# Fitting a nanobody to the hydrophobic and charged surface of XisI

This site on XisI, a protein from Cyanophyceae, mixes hydrophobic side chains with histidines and charged groups across helices, strands and loops. A binder has to cover the nonpolar surface while supplying partners for the polar groups it takes out of water.

The target sequence: MDRLEQYRSTLETVLNEHAQLAAQVRAEHPNAPDTPAETIAICDPKTDNYLLITTGWTSKQRIHSILAHFRIINASICIEWNGIENLIEDLIDRGIPATAFLQATAQHPPRSTALQ

The starting nanobody: QVQLVESGGGLVQAGGSLRLSCAVSGRTISIFNTGWFRQAPGKEREFVAGIRSVGRSTYVADSAKGRFTISRDNAKNSVYLQMDSLKPEDTALYYCAAGGVDGADNIDDEEDYYYWGQGTQVTVSS

Backbone model:
Amino acid sequence: MDRLEQYRSTLETVLNEHAQLAAQVRAEHPNAPDTPAETIAICDPKTDNYLLITTGWTSKQRIHSILAHFRIINASICIEWNGIENLIEDLIDRGIPATAFLQATAQHPPRSTALQ
Amino acid sequence: QVQLVESGGGLVQAGGSLRLSCAVSGRTISIFNTGWFRQAPGKEREFVAGIRSVGRSTYVADSAKGRFTISRDNAKNSVYLQMDSLKPEDTALYYCAAGGVDGADNIDDEEDYYYWGQGTQVTVSS
């Protein structure tokens, strides 16, 4: 199996499993809000972006959050963001080597100084 | 079936410390926001402290800031409330609660907690 195809398949499987677990736990609450929030896996192998998001409503407010965001860049898995404890460990347990992961170095573009 | 069991309550003199524990069974605790609430006699139940499932951010009610610390141990599937500099006003029945899956922002709203323990009594004498 191509290593990049293994990374894609593993990311999709693990993120969808998390989304399904979140849905199951939410469905177990007998007094949940009428329109509870949803956790959604968004996996796009064409751009190699793999996200978990939560969207919807809590009891009192709108929620829309990125829970995790991975990209495949130069045969590595770039961690753009991860707020889910143990998610990286789960991916490693599924056969992705720990050395495949890189933390994103996020920098804002330089501000223009033309109008100072 | 998710069950929460509190322990560590008791009688303590003002200025003292207690550590409350909450053992969770039935599901891995890290999927939930988890928190502590308390109810003094004749009062409504109020939020004390919470820890999010996502990002592990902690929140402490204003009445307990600087004195109470919440923590979570995933290996023991447990949540703890370290209570320092206790005051008689802290006397209450303390409940452990779990709920809010993936990014719920209402850490301090008891309606967002699905599972509750039976409570452990904390009594602070002057």

All structures and binding effects described here were computed, and none was measured. Residues are numbered sequentially along each chain, without an antibody numbering scheme.

In the starting model, the nanobody's first binding loop, CDR1, lay against the target helix bearing Leu21 and Val25. CDR2 met target Gly83 and Glu85, while CDR3 reached from that helix to the loop around target Lys60. This design was the first lead.

## The three binding loops

The first variant changed phenylalanine 32 to proline and aspartate 112 to glutamate, and was predicted to bind far worse. Binder Phe32 had rested on target Val25, and Asp112 had hydrogen-bonded to target Ser59. The variant could not be placed reliably, and neither mutation could be blamed alone.

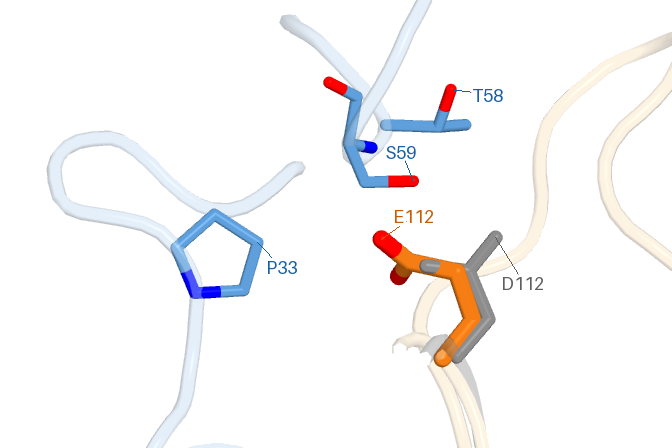
Aspartate 112 to glutamate, overlaid on the earlier pose near target Pro33, Thr58 and Ser59, with the old side chain gray, the new one orange and target residues blue. Here and below, any dashes link polar atoms that lie close in one sampled model; the discussion ignores those that don't recur across predictions.

Mutating valine 54 to tryptophan and arginine 56 to histidine gave a predicted loss. Binder position 54 traded target Leu67 and Gly83 for His18 and Ile84, while position 56 lost its salt bridge to target Glu85. Binder Gly55 also lost its backbone hydrogen bond to target Gly83, and binder Asp102 left target His18, perhaps displaced by the bulky indole.

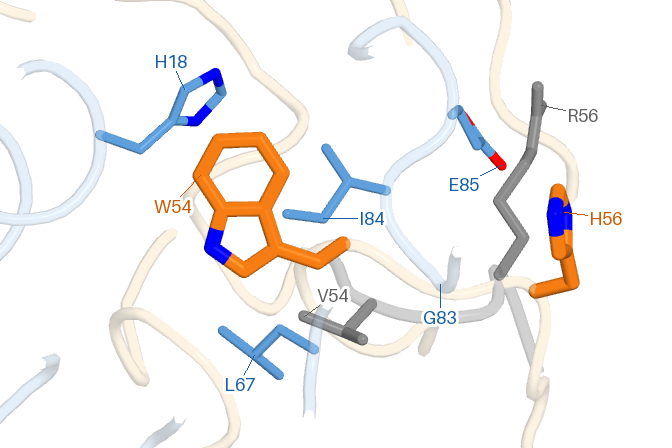
Valine 54 to tryptophan and arginine 56 to histidine, with target His18, Leu67, Gly83, Ile84 and Glu85.

With aspartate 105 to tryptophan, the modelled interface deteriorated sharply. The aspartate had only grazed target Thr58, Gln61 and Ile63. No dependable pose emerged, so a lack of room for the large ring remained a guess.

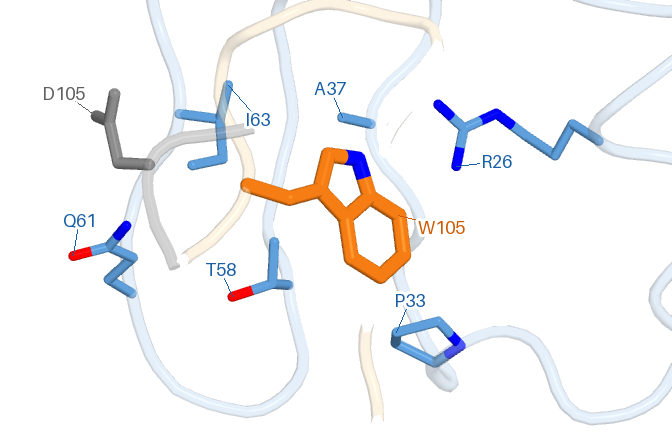
Aspartate 105 to tryptophan, near target Pro33, Thr58, Gln61 and Ile63.

Changing aspartate 112 to proline and tyrosine 114 to asparagine was predicted to impair binding severely. This removed the side chain that bonded to target Ser59 and the ring that lay against target His29. Either could have mattered, and the model settled on no clear arrangement.

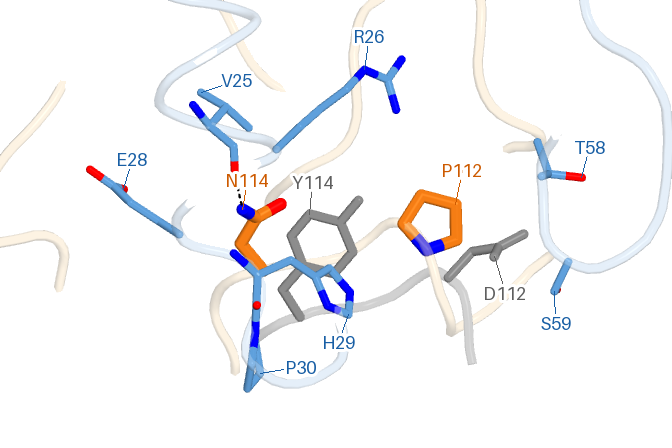
Aspartate 112 to proline and tyrosine 114 to asparagine, with target Val25, His29 and Ser59.

Glycine 103 to aspartate was predicted to diminish binding. The glycine had brushed target Ile63, whereas the aspartate hydrogen-bonded to target Ser65. Next door, binder Asp102 gained a salt bridge to target Arg26 but lost its hydrogen bond to target His18, and binder Val101 lost its backbone bond to target Arg26. The rearrangement apparently cost more than it returned.

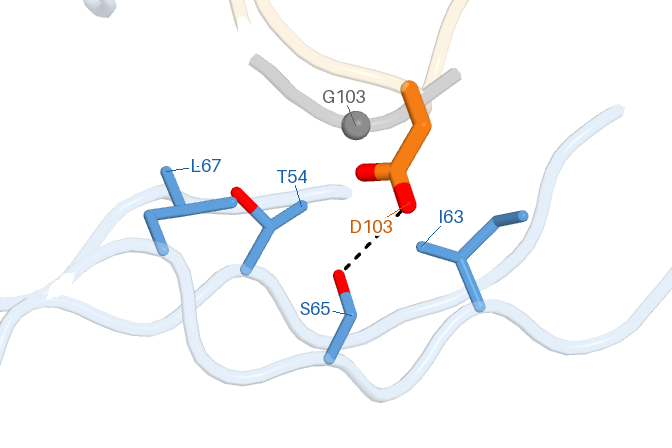
Glycine 103 to aspartate, among target Thr54, Ile63, Ser65 and Leu67.

## CDR1 and the target helices

Isoleucine 31 to leucine brought a large predicted loss. The isoleucine had packed against target Leu21, and its isomer yielded no trustworthy pose, suggesting that side-chain shape mattered beyond hydrophobicity.

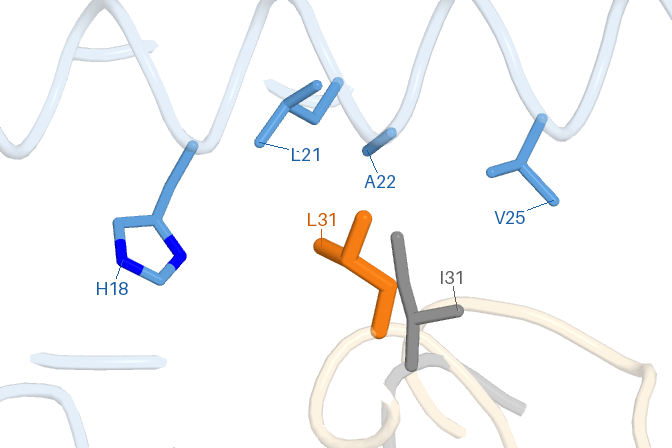
Isoleucine 31 to leucine, beside target His18, Leu21, Ala22 and Val25.

Serine 30 to arginine was predicted to boost binding. The serine had scarcely reached target Glu85 and Asn86, but the long, positively charged arginine formed a salt bridge with target Asp90. Together with new packing of binder Tyr115 on target His29, this seemed to outweigh lost hydrogen bonds to target Thr58 and Ser59. The variant became the current lead.

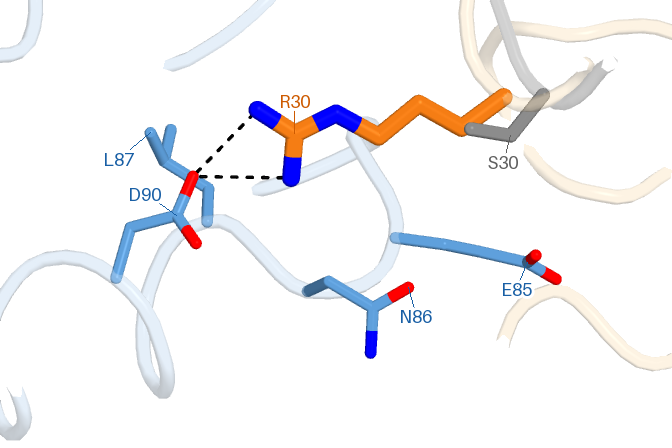
Serine 30 to arginine, with target Glu85, Asn86, Leu87 and Asp90.

Isoleucine 31 to leucine, now made alongside binder Arg30, was predicted to bind far worse than the current lead. Isoleucine had touched both Leu21 and Val25 of the target, while leucine kept only Leu21, and binder Tyr115 lost its packing on target His29. Branching close to the backbone probably fitted this helix better.

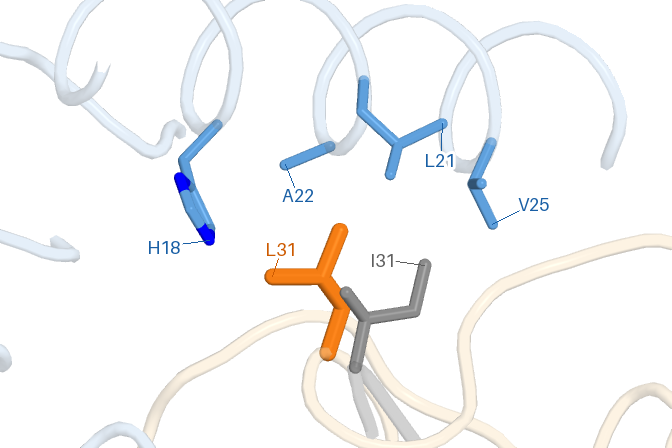
Isoleucine 31 to leucine, facing target His18, Leu21, Ala22 and Val25.

## The flanks of the site, from Glu85 to His29

The modelled interface improved on changing isoleucine 29 to leucine and arginine 56 to serine, and both mutations joined Arg30 in the current lead. Binder position 29 made no lasting target contact before or after, and position 56 exchanged its salt bridge with target Glu85 for a faint touch. The contacts did not explain the gain.

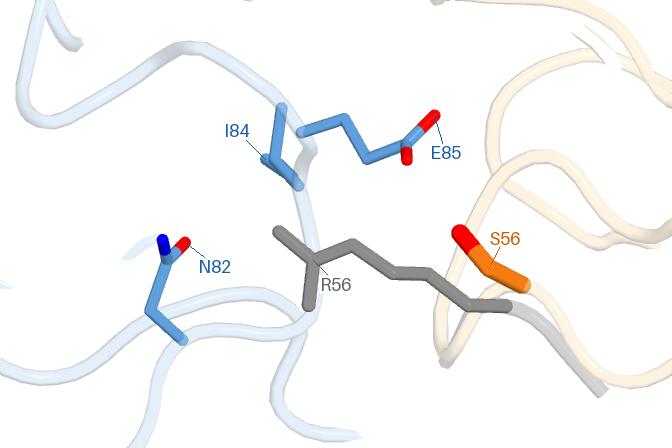
Arginine 56 to serine, near target Asn82, Ile84 and Glu85.

Reverting serine 56 to arginine while mutating tyrosine 115 to leucine produced a large predicted loss. The salt bridge to target Glu85 returned, but leucine lay against target His29 without the tyrosine's hydrogen bond. The binder shifted, gaining contacts around target Lys60 while its Val101 left target Ala22 and Val25. The two mutations' effects could not be separated.

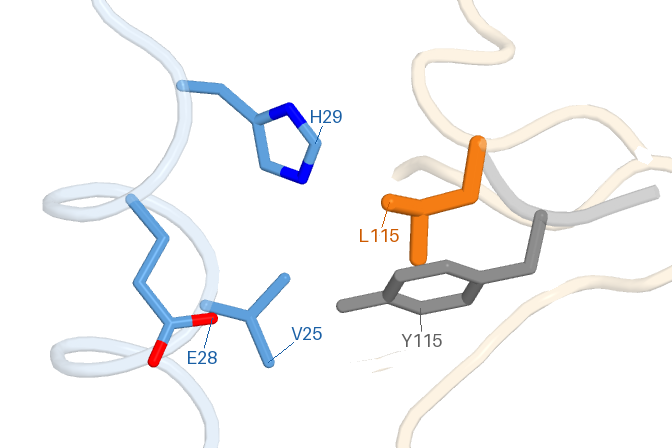
Tyrosine 115 to leucine, with target Val25, Glu28 and His29.

Glutamate 111 to asparagine left predicted binding essentially unchanged and was not kept. Both side chains merely skimmed target Pro33, so the charge there seemed to matter little.

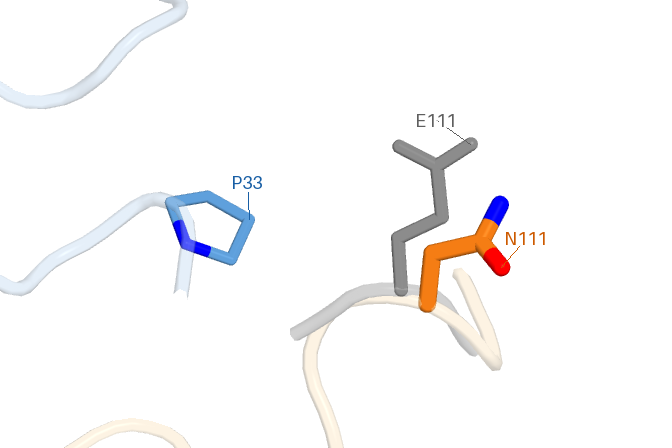
Glutamate 111 to asparagine, beside target Pro33.

A variant combining glycine 55 to glutamine with asparagine 106 to isoleucine was predicted to bind worse. Binder Gln55 kept the backbone bond to target Gly83 and added packing on target Trp81, while binder Ile106 firmed up a light contact with target Gln61. Binder Asp102, however, stopped packing on target Thr39, a possible sign that the added contacts strained the fit.

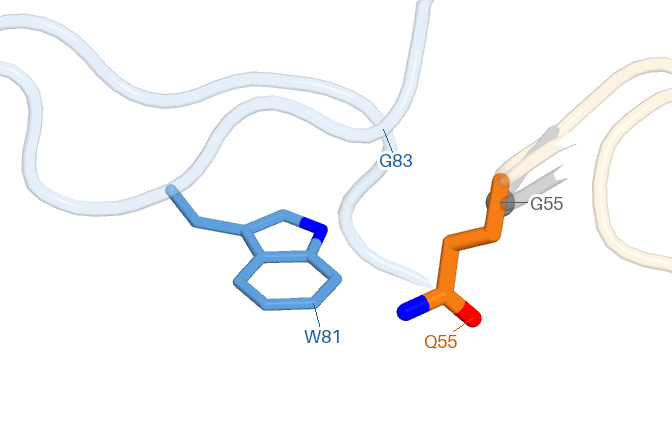
Glycine 55 to glutamine, with target Trp81 and Gly83.

## CDR3 and the surrounding contacts

Glycine 100 to tyrosine, paired with aspartate 109 to glutamine, was predicted to diminish binding greatly. The glycine had sat at the edge of target Asp34, and the aspartate had formed a salt bridge with target Lys60. Crowding and the missing charge were both plausible causes, with no reliable structure to distinguish them.

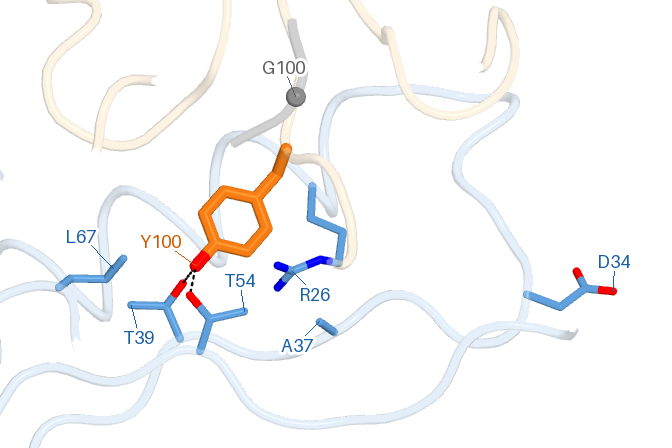
Glycine 100 to tyrosine, among target Arg26, Asp34, Thr39 and Leu67.

The modelled interface deteriorated badly with arginine 30 to lysine and tyrosine 114 to arginine. In the current lead, Arg30 touched target Ile84, bonded to the backbone of target Glu85 and Asn86, and paired with target Asp90. Binder Tyr114 covered target Val25, His29 and Ala32 and hydrogen-bonded to target Asp34. The variant's placement was uncertain, but losing either the forked guanidinium group or the aromatic ring could have undone these networks.

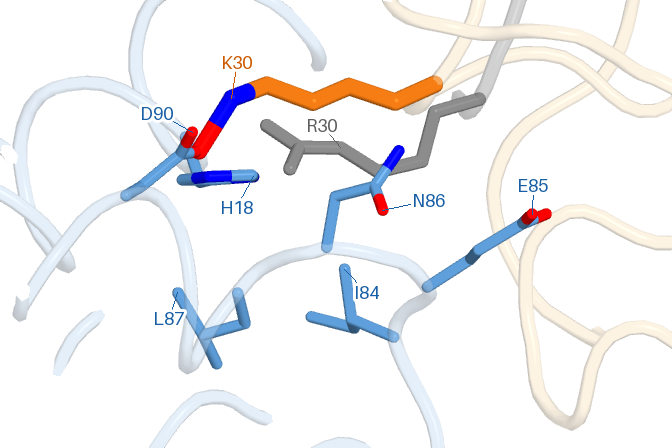
Arginine 30 to lysine, with target Ile84, Glu85, Asn86 and Asp90.

On its own, glycine 100 to leucine caused a large predicted loss. Where glycine had hardly met target Asp34, leucine pressed against target Ala22, Val25 and Arg26. Binder Val101 lost target Ala22, and binder Arg30 and Asn74 lost hydrogen bonds to target Glu85 and Asn86, respectively. A bulky side chain here seemed to compete for space that Val101 already filled.

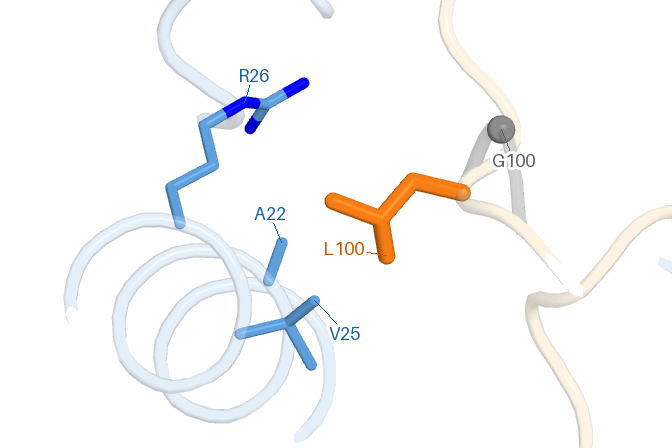
Glycine 100 to leucine, with the old binder overlaid on the new pose near target Ala22, Val25 and Arg26.

Tyrosine 115 to threonine was predicted to impair binding heavily. The tyrosine had both packed against and hydrogen-bonded to target His29. Threonine kept a hydroxyl but was presumably too short to do the same, although no firm pose was available to show this.

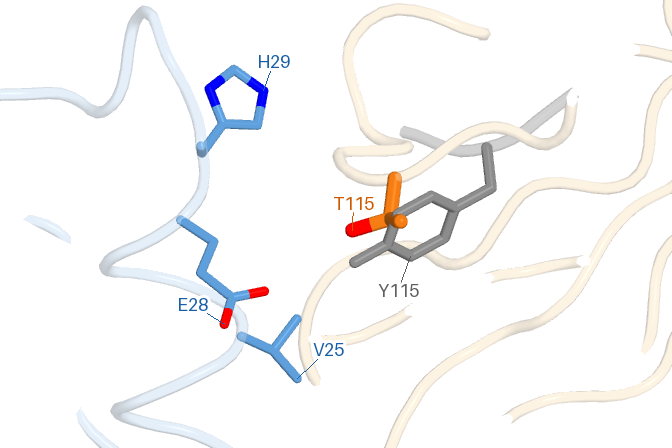
Tyrosine 115 to threonine, near target Val25, Glu28 and His29.

The variant changing tyrosine 115 to tryptophan was predicted to bind worse. The indole covered target His29 and Val25 but lacked the hydrogen bond. Binder Tyr114 lost target Val25 and Ala32, and binder Val101 lost its backbone bond to target Asp34, suggesting that the larger ring disturbed its neighbours.

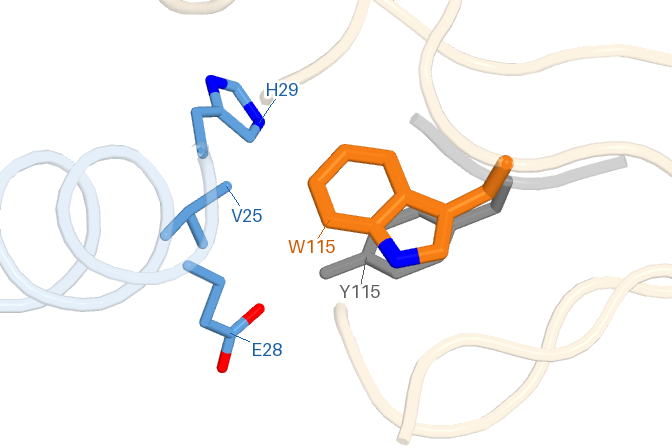
Tyrosine 115 to tryptophan, near target Val25, Glu28 and His29.

Aspartate 105 to proline gave a predicted gain and was kept. The aspartate had loosely bordered target Pro33, Asp34, Thr58 and Gln61, whereas proline packed against Gln61. It may have stiffened the loop or relieved repulsion from target Asp34, without the bulk that tryptophan had brought.

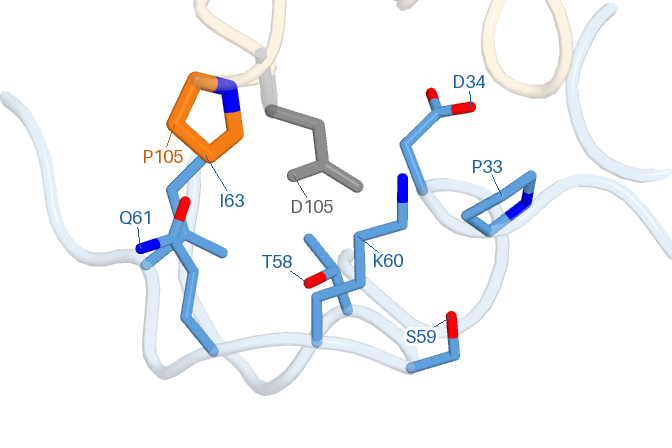
Aspartate 105 to proline, with target Pro33, Asp34, Thr58 and Gln61.

## The interface as a whole

The best design carried isoleucine 29 to leucine, serine 30 to arginine, arginine 56 to serine and aspartate 105 to proline. Its interface was modelled with confidence, and it was predicted to bind far better than the start.

Its sequence: QVQLVESGGGLVQAGGSLRLSCAVSGRTLRIFNTGWFRQAPGKEREFVAGIRSVGSSTYVADSAKGRFTISRDNAKNSVYLQMDSLKPEDTALYYCAAGGVDGAPNIDDEEDYYYWGQGTQVTVSS

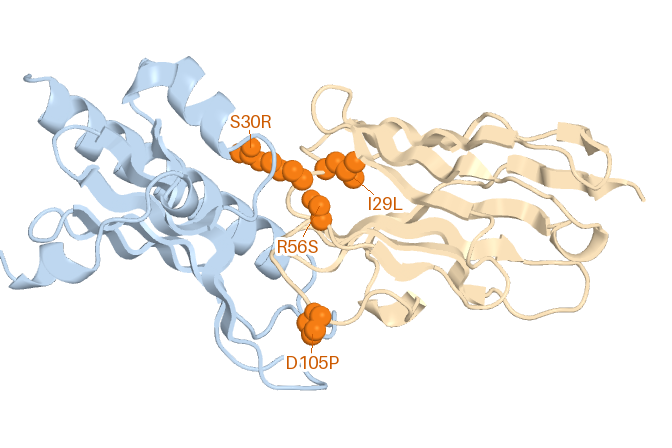
The final complex, with the target pale blue, the binder pale orange and side chains that differ from the start as orange spheres.

Along the target helix, the predictions favored closely fitted hydrophobic groups: binder Ile31, Phe32 and Val101 around target Val25, with binder Tyr114 and Tyr115 supplying both rings and hydrogen bonds. Single mutations supported isoleucine at 31 and tyrosine at 115 most directly.

At the acidic patch, they favored arginine at binder position 30, reaching target Asp90 and the nearby backbone. Target Glu85 was held by binder Ser56, Arg72 and Asn74 and needed no arginine at 56. The final model also retained the backbone bond from binder Gly55 to target Gly83, the bonds from binder Asp102 to target His18 and Thr39, and the salt bridge from binder Arg27 to target Glu28. Binder Asp109 and Asp112 paired with target Lys60.

Within CDR3, the predictions favored glycine at 100 and 103 and a compact proline at 105. They disfavored large side chains at 100 and 105, and possibly at 54 and 55, which were changed only alongside other positions. Above all, they argued against adding a contact at the expense of the packing and hydrogen bonds already around it.